User: The target is a DUF559 domain-containing protein from Hyphomicrobiales: MPHQPVAPAKRRFARSLRREPTEAEDRLWHELRGRRLDRIKFRRQVPVGKFIADFICAEARLIVEIDGSQHADSDYDRERDAELKARGFRVLRFWNDDVLRDLNAVCDTIIAYVRDGSLQPWR

The starting design is a 91-residue minibinder: MSEKELLSLLLSGKFYERMMRIIRALEKIVERRKKKGEKLTKEDREKILRGKRVLKQEASYARREFKKENPELVERKVKELRKKIEEIVAQ

Structure prediction before any mutation:
């Protein structure tokens, strides 16, 4: 591969990946942006306290997060979820591969949670 | 998490109750259409499909989130909900 992943370009892509969304995040954002999903307003990468929310619907106080395929039991993730919940947000999480493999189910679930504030996430 | 705590979460959580309410409402629609010899409408089928998708996604999350605690109970309850939906409607 002659010059596409030159070492400087690879480092820039790697650092951009820390800032840039994953494929799953891109696919979900494409559905959420511009009120595309049932006319619901979402924003991405929004500060909430000392954490950054992946996607947020402020009107429903709903945060949507995409988990990687590894264990999501880290103390950091639990502390983050507790802080967001203490601020009045419900945190709805999806597995990365579920977003990639069944985006329609993810979107339908998001709509259900937005439209019914009484629904509680598993965590 | 004990089996009792997990079962309480699955059965007494507002999510599970809502899915069961959706299932019961669809049962009534299907029964009324059956009595009248009518087919399910396109709107009826879309509601059923959305309910199945939401259940599928919630099941996928619960399966991986609670697999350490009681994976057998989670699978049994998820399978029960799926079976109820499929019994109500054409596949």
């Amino acid at each position: 591969m002659p010059h596409q992943p030159v070492a400087p370009a690879k480092r820039r892509f790697a650092r951009s990946l820390r800032r840039e969304p994953t494929e799953a995040e891109d696919r979900l954002w494409h559905e959420l942006r511009g009120r595309r999903l049932d006319r619901i307003k979402f924003r991405r990468q929004v500060p909430v306290g000392k954490f950054i929310a992946d996607f947020i619907c402020a009107e429903a106080r709903l945060i949507v997060e995409i988990d990687g395929s590894q264990h999501a039991d880290s103390d950091y993730d639990r502390e983050r979820d507790a802080e967001l919940k203490a601020r009045g947000f419900r945190v709805l999480r999806f597995w990365n591969d579920d977003v990639l493999r069944d985006l329609n189910a993810v979107c339908d679930t998001i709509i259900a949670y937005v439209r019914d504030g009484s629904l509680q996430p598993w965590r | 998490m004990s089996e009792k705590e997990l079962l309480s979460l699955l059965l007494s959580g507002k999510f599970y109750e809502r899915m069961m309410r959706i299932i019961r409402a669809l049962e009534k629609i299907v029964e009324r259409r059956k009595k009248k010899g009518e087919k399910l409408t396109k709107e009826d089928r879309e509601k059923i499909l959305r309910g199945k998708r939401v259940l599928k996604q919630e099941a996928s999350y619960a399966r991986r989130e609670f697999k350490k605690e009681n994976p057998e109970l989670v699978e049994r309850k998820v399978k029960e909900l799926r079976k109820k939906i499929e019994e109500i409607v054409a596949q």

Where does it sit on the target?

Reply: Its first two helices cover a site that includes the target's strand residues Arg93 to Trp95, a helical face around Asp108, and a loop carrying Trp122 and Arg123. Every complex described here is a computed model, and every outcome is a prediction drawn from those models rather than a measurement.

User: Round 1 makes the binder mutations p.Leu9Val, p.Arg53Asn and p.Lys56Arg. Leu9 has no stable target contact, while Arg53 and Lys56 on helix 2 form salt bridges with target Asp108 and Asp102, respectively. What happens?

Reply: Predicted affinity is lower, so the starting design remains the template, the best design so far and the base for the next round. No reliable pose emerges. Losing the charge facing Asp108 may contribute, but the three effects cannot be separated.

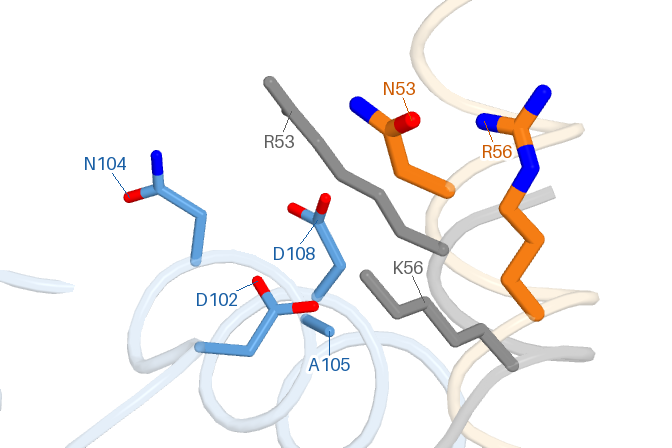
p.Arg53Asn and p.Lys56Arg overlaid on the template pose near target Asp102 and Asp108, with old side chains gray, new ones orange and target residues blue. These views use one predicted model apiece and draw its polar contacts as dashes; some don't hold up in repeat predictions, and the text doesn't count them.

User: Round 2 combines p.Phe15Asn, p.Arg18Met and p.Arg64Ile. Phe15 rests against target Trp122, Arg18 pairs with target Asp116, and Arg64 reaches target Ser69, Trp95 and Asp97.

Reply: This variant ranks far lower and cannot be placed with confidence. It gives up an aromatic ring and charged partners for the target's aspartates, any of which could matter.

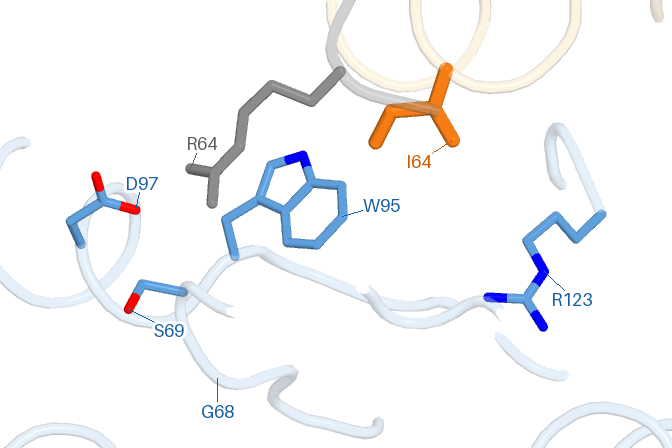
p.Arg64Ile overlaid on the template pose near target Ser69, Trp95 and Asp97.

User: What about p.Glu58Trp in round 3? Glu58, on helix 2, hydrogen-bonds to target Tyr113 and Trp122.

Reply: That mutation alone is expected to reduce affinity sharply. The pose is uncertain, but a bulky indole probably fits poorly where a carboxylate accepts hydrogen bonds.

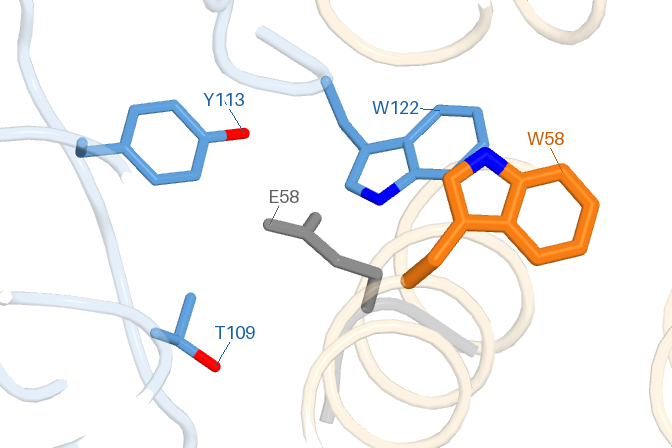
p.Glu58Trp overlaid on the template pose near target Thr109, Tyr113 and Trp122.

User: Round 4 brings p.Arg21Lys, p.Arg64Gln and p.Glu65Lys. Arg21 on helix 1 has no lasting contact. On helix 2, Arg64 pairs with target Asp97 and Glu65 with target Arg123.

Reply: Predicted affinity increases greatly, and all three mutations enter the template. The binder shifts, with Lys21 forming a salt bridge to target Asp116 and a hydrogen bond to Ser118. Gln64 stays against target Trp95, while Lys65 only grazes Trp95 and Trp122. Binder Arg18 now reaches the target's Gln120 backbone and Trp122. A closer fit of helix 1 to the loop may outweigh the lost salt bridges, though no single mutation can take the credit.

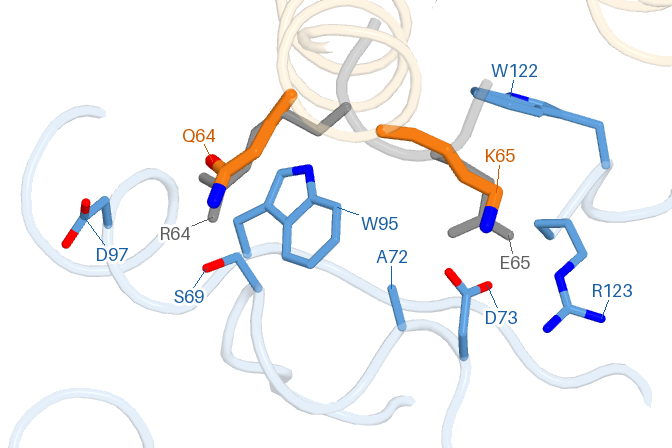
p.Arg64Gln and p.Glu65Lys near target Trp95, Asp97, Trp122 and Arg123.

User: Round 5 tries p.Gln57Met, p.Tyr61Glu and p.Phe66Trp. Gln57 lies against target Phe94, Ala105 and Val106. Tyr61 spans the target's strand and loop, and Phe66 meets target Trp122.

Reply: Predicted affinity is much lower, with no dependable pose. Swapping the broadly packed tyrosine ring for a charge is a plausible cause, although that change is not tested alone.

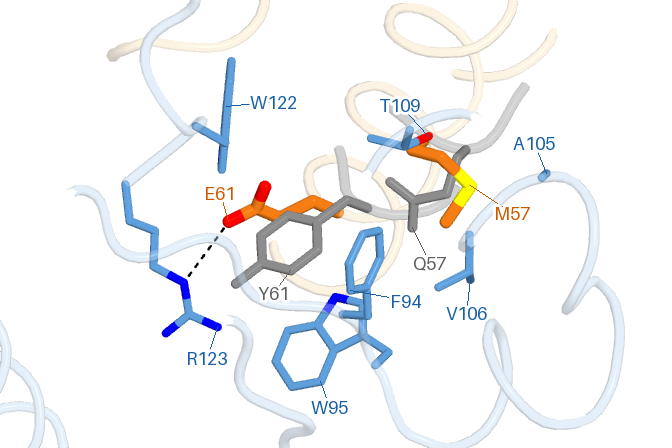
p.Gln57Met and p.Tyr61Glu near target Phe94, Trp95, Ala105 and Trp122.

User: Round 6 is p.Arg18Glu. On helix 1, Arg18 hydrogen-bonds to the backbone of target Gln120 and leans on Trp122.

Reply: The variant ranks far lower, and its placement is unresolved. Reversing the charge may disturb the fit against the loop, at least in this template.

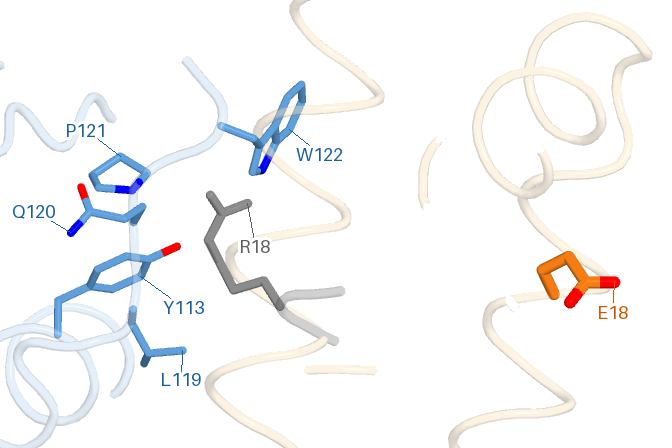
p.Arg18Glu overlaid on the template pose near target Gln120 and Trp122.

User: And p.Arg53Gln with p.Lys65Thr in round 7? Arg53 pairs with target Asp108, whereas Lys65 just brushes target Trp95 and Trp122.

Reply: Together they are expected to reduce affinity greatly, and no convincing pose is found. Both variants that neutralize Arg53 lose ground, which suggests its salt bridge matters, but each carries other mutations.

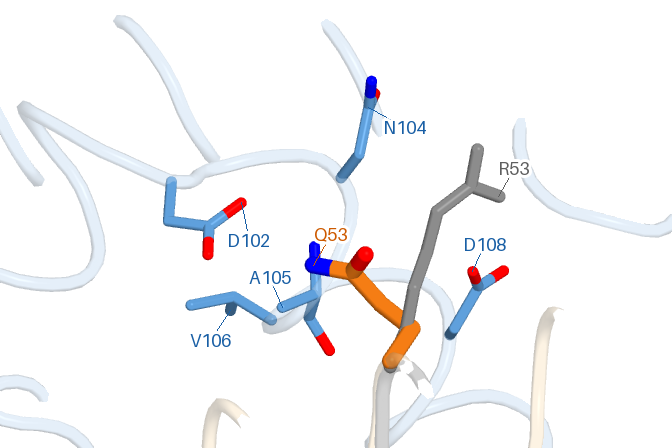
p.Arg53Gln overlaid on the template pose near target Ala105 and Asp108.

User: Round 8 pairs p.Phe15Val with p.Gln64Ala. Phe15 contacts target Trp122, and Gln64 contacts target Trp95.

Reply: Predicted affinity decreases steeply. The new contacts cannot be read reliably, but both side chains shrink, probably leaving the tryptophans less well covered.

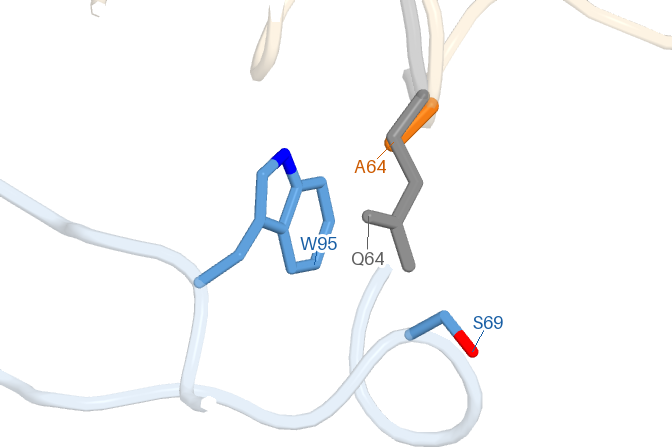
p.Gln64Ala overlaid on the template pose near target Ser69 and Trp95.

User: Round 9 is p.Ser12Val, at a helix 1 position with no consistent target contact. How does it fare?

Reply: It ranks higher and becomes the template. Val12 makes no consistent contact either. Elsewhere, binder Lys21 gains a hydrogen bond to the backbone of target Ser118 and Lys65 settles against target Trp122, while binder Arg53 and Gln57 give up some contact. Any benefit is presumably indirect, perhaps through the binder's own packing.

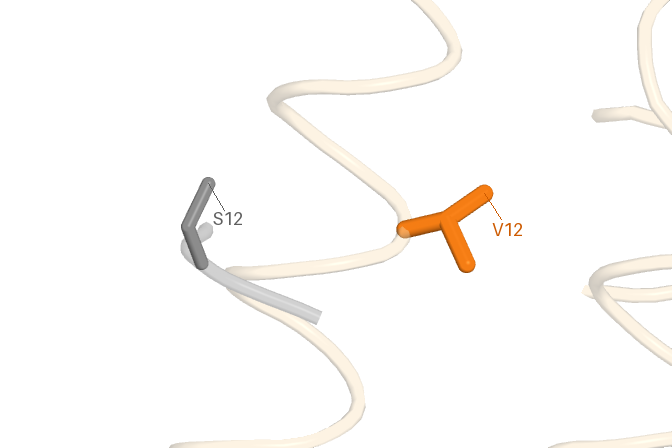
p.Ser12Val, with the old binder overlaid on the new pose and no target residue close enough to draw.

User: Round 10 combines p.Arg18Glu with p.Lys36Ala. Arg18 still touches target Gln120 and Trp122, and Lys36, further along helix 1, has no regular partner on the target.

Reply: Predicted affinity is higher, and both mutations are carried forward. Glu18 keeps the arginine's contacts, and Ala36 stays off the interface. Binder Lys21 gains packing against target Leu119, while binder Glu58 loses its hydrogen bond to target Tyr113. The contacts do not explain the contrast with round 6, but the effect of Glu18 may depend on Val12 or Ala36.

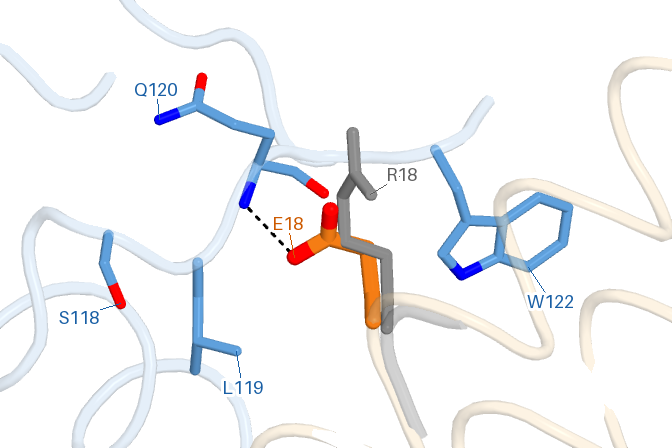
p.Arg18Glu near target Leu119, Gln120 and Trp122.

User: Round 11 makes p.Glu18Arg, p.Arg50Asn and p.Gln57Ile. Glu18 lies along the target loop, Arg50 pairs with target Asp108, and Gln57 in this template hydrogen-bonds to target Asp98.

Reply: This set ranks much lower. Arg18 keeps the same loop contacts, but Asn50 scarcely reaches Asp108, and Ile57 packs without the hydrogen bond. Binder Lys21 and Ile22 also lose touch with target Leu119. The missing salt bridge is one likely contributor.

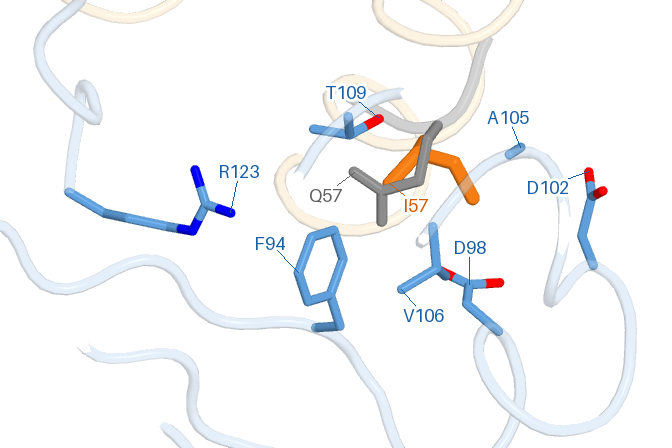
p.Gln57Ile near target Phe94, Asp98, Ala105 and Val106.

User: What does p.Phe66Tyr do in round 12? Phe66, on helix 2, sits against target Trp122.

Reply: Predicted affinity decreases. Tyr66 still meets Trp122, and binder Glu58 regains its bond to target Tyr113, so the contacts offer no clear cause. The added hydroxyl may be costly to bury.

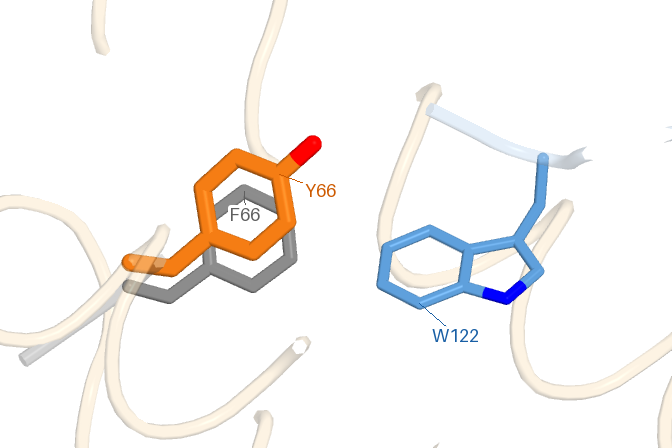
p.Phe66Tyr beside target Trp122.

User: Round 13 has p.Lys21Ser and p.Glu58Phe. Lys21 contacts target Ser118 and Leu119. Glu58 hydrogen-bonds to target Trp122 and now pairs with Arg123.

Reply: Predicted affinity is far lower, and the model settles on no clear pose. As in round 3, an aromatic ring seems a poor substitute for Glu58, though serine may also be too short to reach the loop.

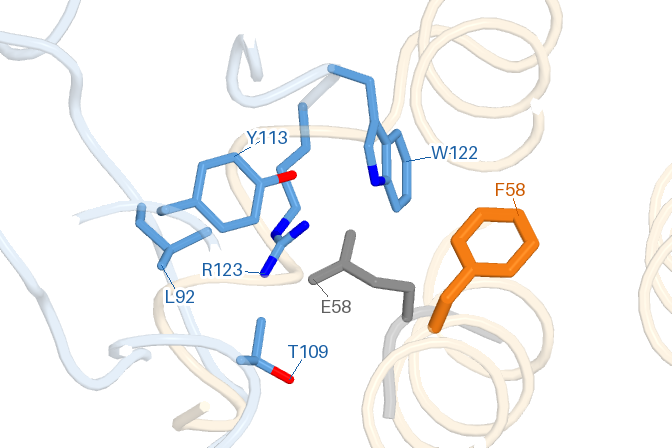
p.Glu58Phe overlaid on the template pose near target Tyr113, Trp122 and Arg123.

User: Round 14 is p.Lys65Ile. In the current template, Lys65 lies against target Trp95 and Arg123.

Reply: It is expected to reduce affinity substantially. Ile65 touches target Trp122 and Arg123, but the binder moves: its Gln57, Ser60 and Tyr61 lose contacts with target Val106, Asp98 and Arg93, respectively. A stiff, branched side chain may push helix 2 out of position where flexible lysine can adapt.

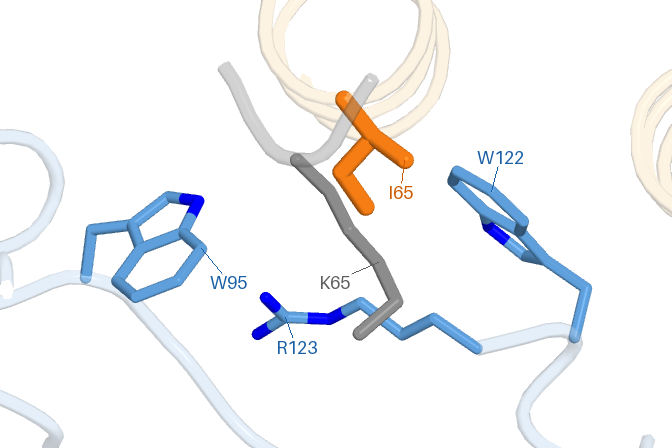
p.Lys65Ile near target Trp95, Trp122 and Arg123.

User: Round 15 changes helix 1 with p.Phe15Ile and p.Lys21His. Phe15 touches target Trp122, and Lys21 bonds to the backbone of target Ser118.

Reply: The pair ranks far lower, without a trustworthy pose. Isoleucine lacks the flat aromatic face and histidine lacks lysine's reach, so either could loosen the hold on the loop.

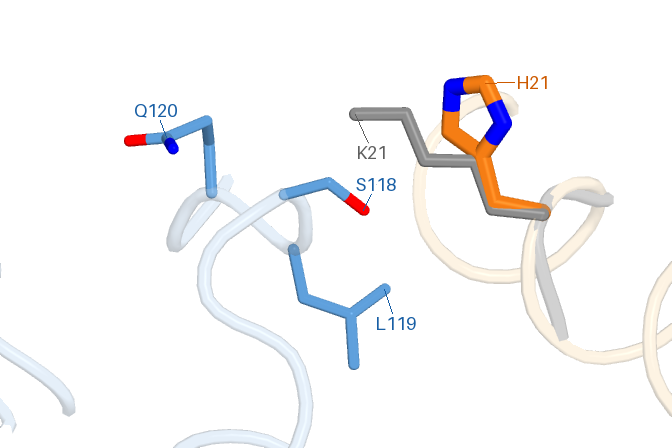
p.Lys21His overlaid on the template pose near target Ser118, Leu119 and Gln120.

User: How about p.Ser60Arg in round 16? Ser60, on helix 2, hydrogen-bonds to target Asp98.

Reply: Predicted affinity is about the same, so the template keeps serine. Arg60 rests on Asp98 and forms a salt bridge with target Asp102, but binder Lys56 loses its own bridge there, and the new charge lies close to target Arg101. The gains and costs appear to cancel.

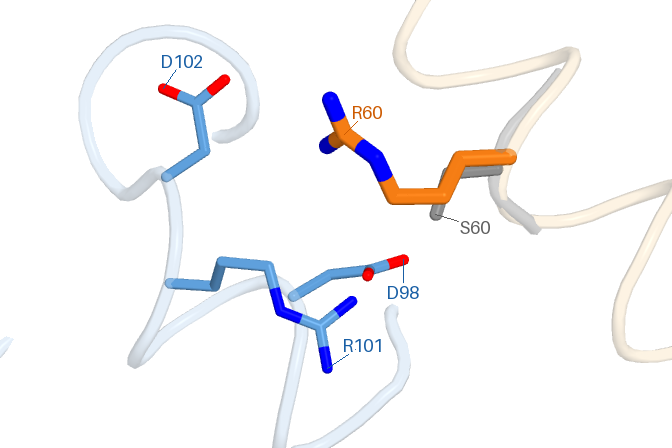
p.Ser60Arg near target Asp98, Arg101 and Asp102.

User: Round 17 is p.Gln57Val. Gln57 contacts target Phe94, Ala105 and Val106 and bonds to Asp98.

Reply: The ranking is essentially unchanged, and glutamine stays. Val57 keeps the contacts with Phe94 and Ala105, while binder Glu58 picks up target Thr109 and Tyr113. The glutamine's hydrogen bond therefore looks dispensable, or at least easy to offset.

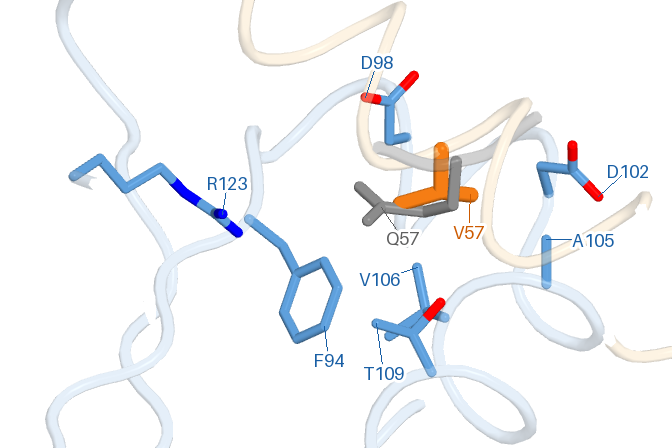
p.Gln57Val near target Phe94, Asp98 and Ala105.

User: Round 18 couples p.Ile48Leu with p.Gln57Glu. Ile48 on helix 2 has no persistent target contact, and Gln57 occupies that same patch beside target Asp98.

Reply: Predicted affinity decreases sharply. The pose shifts, and neither new residue holds a contact with the target. A negative charge probably suits this nonpolar patch flanked by aspartates poorly, although Leu48 could also contribute.

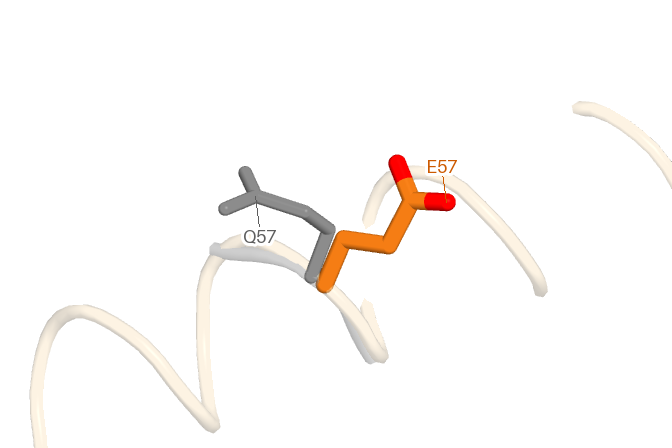
p.Gln57Glu, with the old binder overlaid on the new pose and no target residue close enough to draw.

User: Round 19 tries p.Glu18Gln, p.Met19Trp and p.Ala62Leu. Glu18 touches target Gln120 and Trp122, Met19 skims target Tyr113 and Trp122, and Ala62 sits against that same tryptophan.

Reply: The variant ranks far lower, and its binding mode is unclear. The larger side chains at positions 19 and 62 may crowd Trp122, but none of the mutations is isolated.

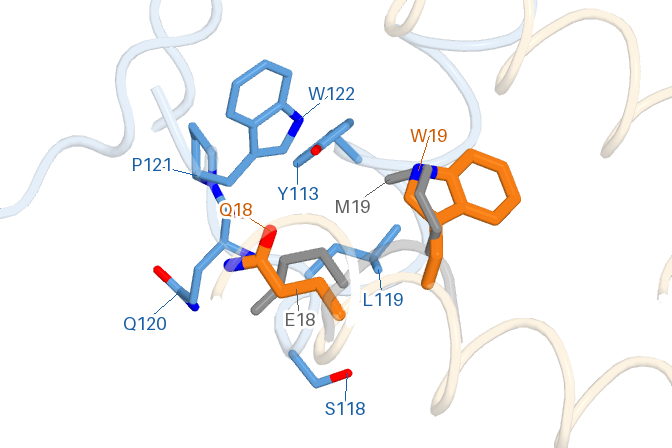
p.Glu18Gln and p.Met19Trp overlaid on the template pose near target Tyr113, Gln120 and Trp122.

User: Which design comes out best overall?

Reply: The template from round 10, whose sequence is: MSEKELLSLLLVGKFYEEMMKIIRALEKIVERRKKAGEKLTKEDREKILRGKRVLKQEASYARQKFKKENPELVERKVKELRKKIEEIVAQ

It carries p.Ser12Val, p.Arg18Glu, p.Arg21Lys, p.Lys36Ala, p.Arg64Gln and p.Glu65Lys. Its predicted affinity is far higher than the starting design's, and its interface is modeled with confidence.

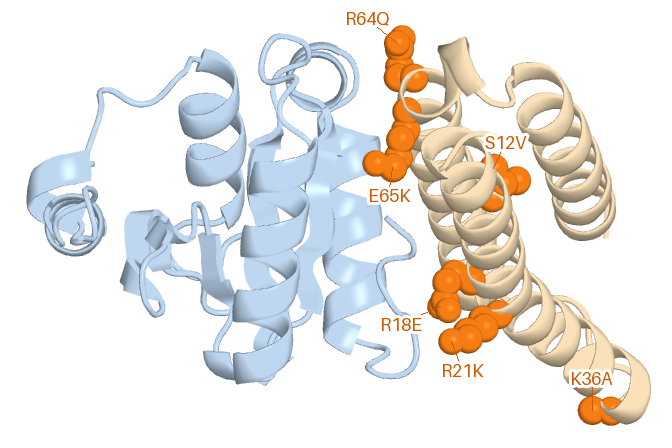
The whole final complex, with the target pale blue, the binder pale orange and side chains that differ from the start as orange spheres.

User: What does this target want from a binder?

Reply: The predictions favor a snug enclosure for target Trp122, built from the binder's aromatic Phe15 and Phe66, small Ala62 and hydrogen-bonding Glu58. The ring of binder Tyr61 links that loop to the target's strand, with Gln64 and flexible Lys65 against target Trp95. On helix 1, Glu18 and Lys21 reach the loop's backbone, though the preferred charge at position 18 seems to depend on the rest of the binder.

They also favor positive side chains opposite the target's aspartates: binder Arg50 and Arg53 at Asp108, and Lys56 at Asp102. Binder position 57 accepts glutamine or valine, and position 60 serine or arginine.

Single mutations argue against tryptophan at binder position 58, isoleucine at 65 and tyrosine at 66. Combined mutations suggest, less firmly, avoiding acids at 57 and 61, nonaromatic residues at 15, shorter ones at 21, neutral ones at 50 and 53, and extra bulk at 19 and 62.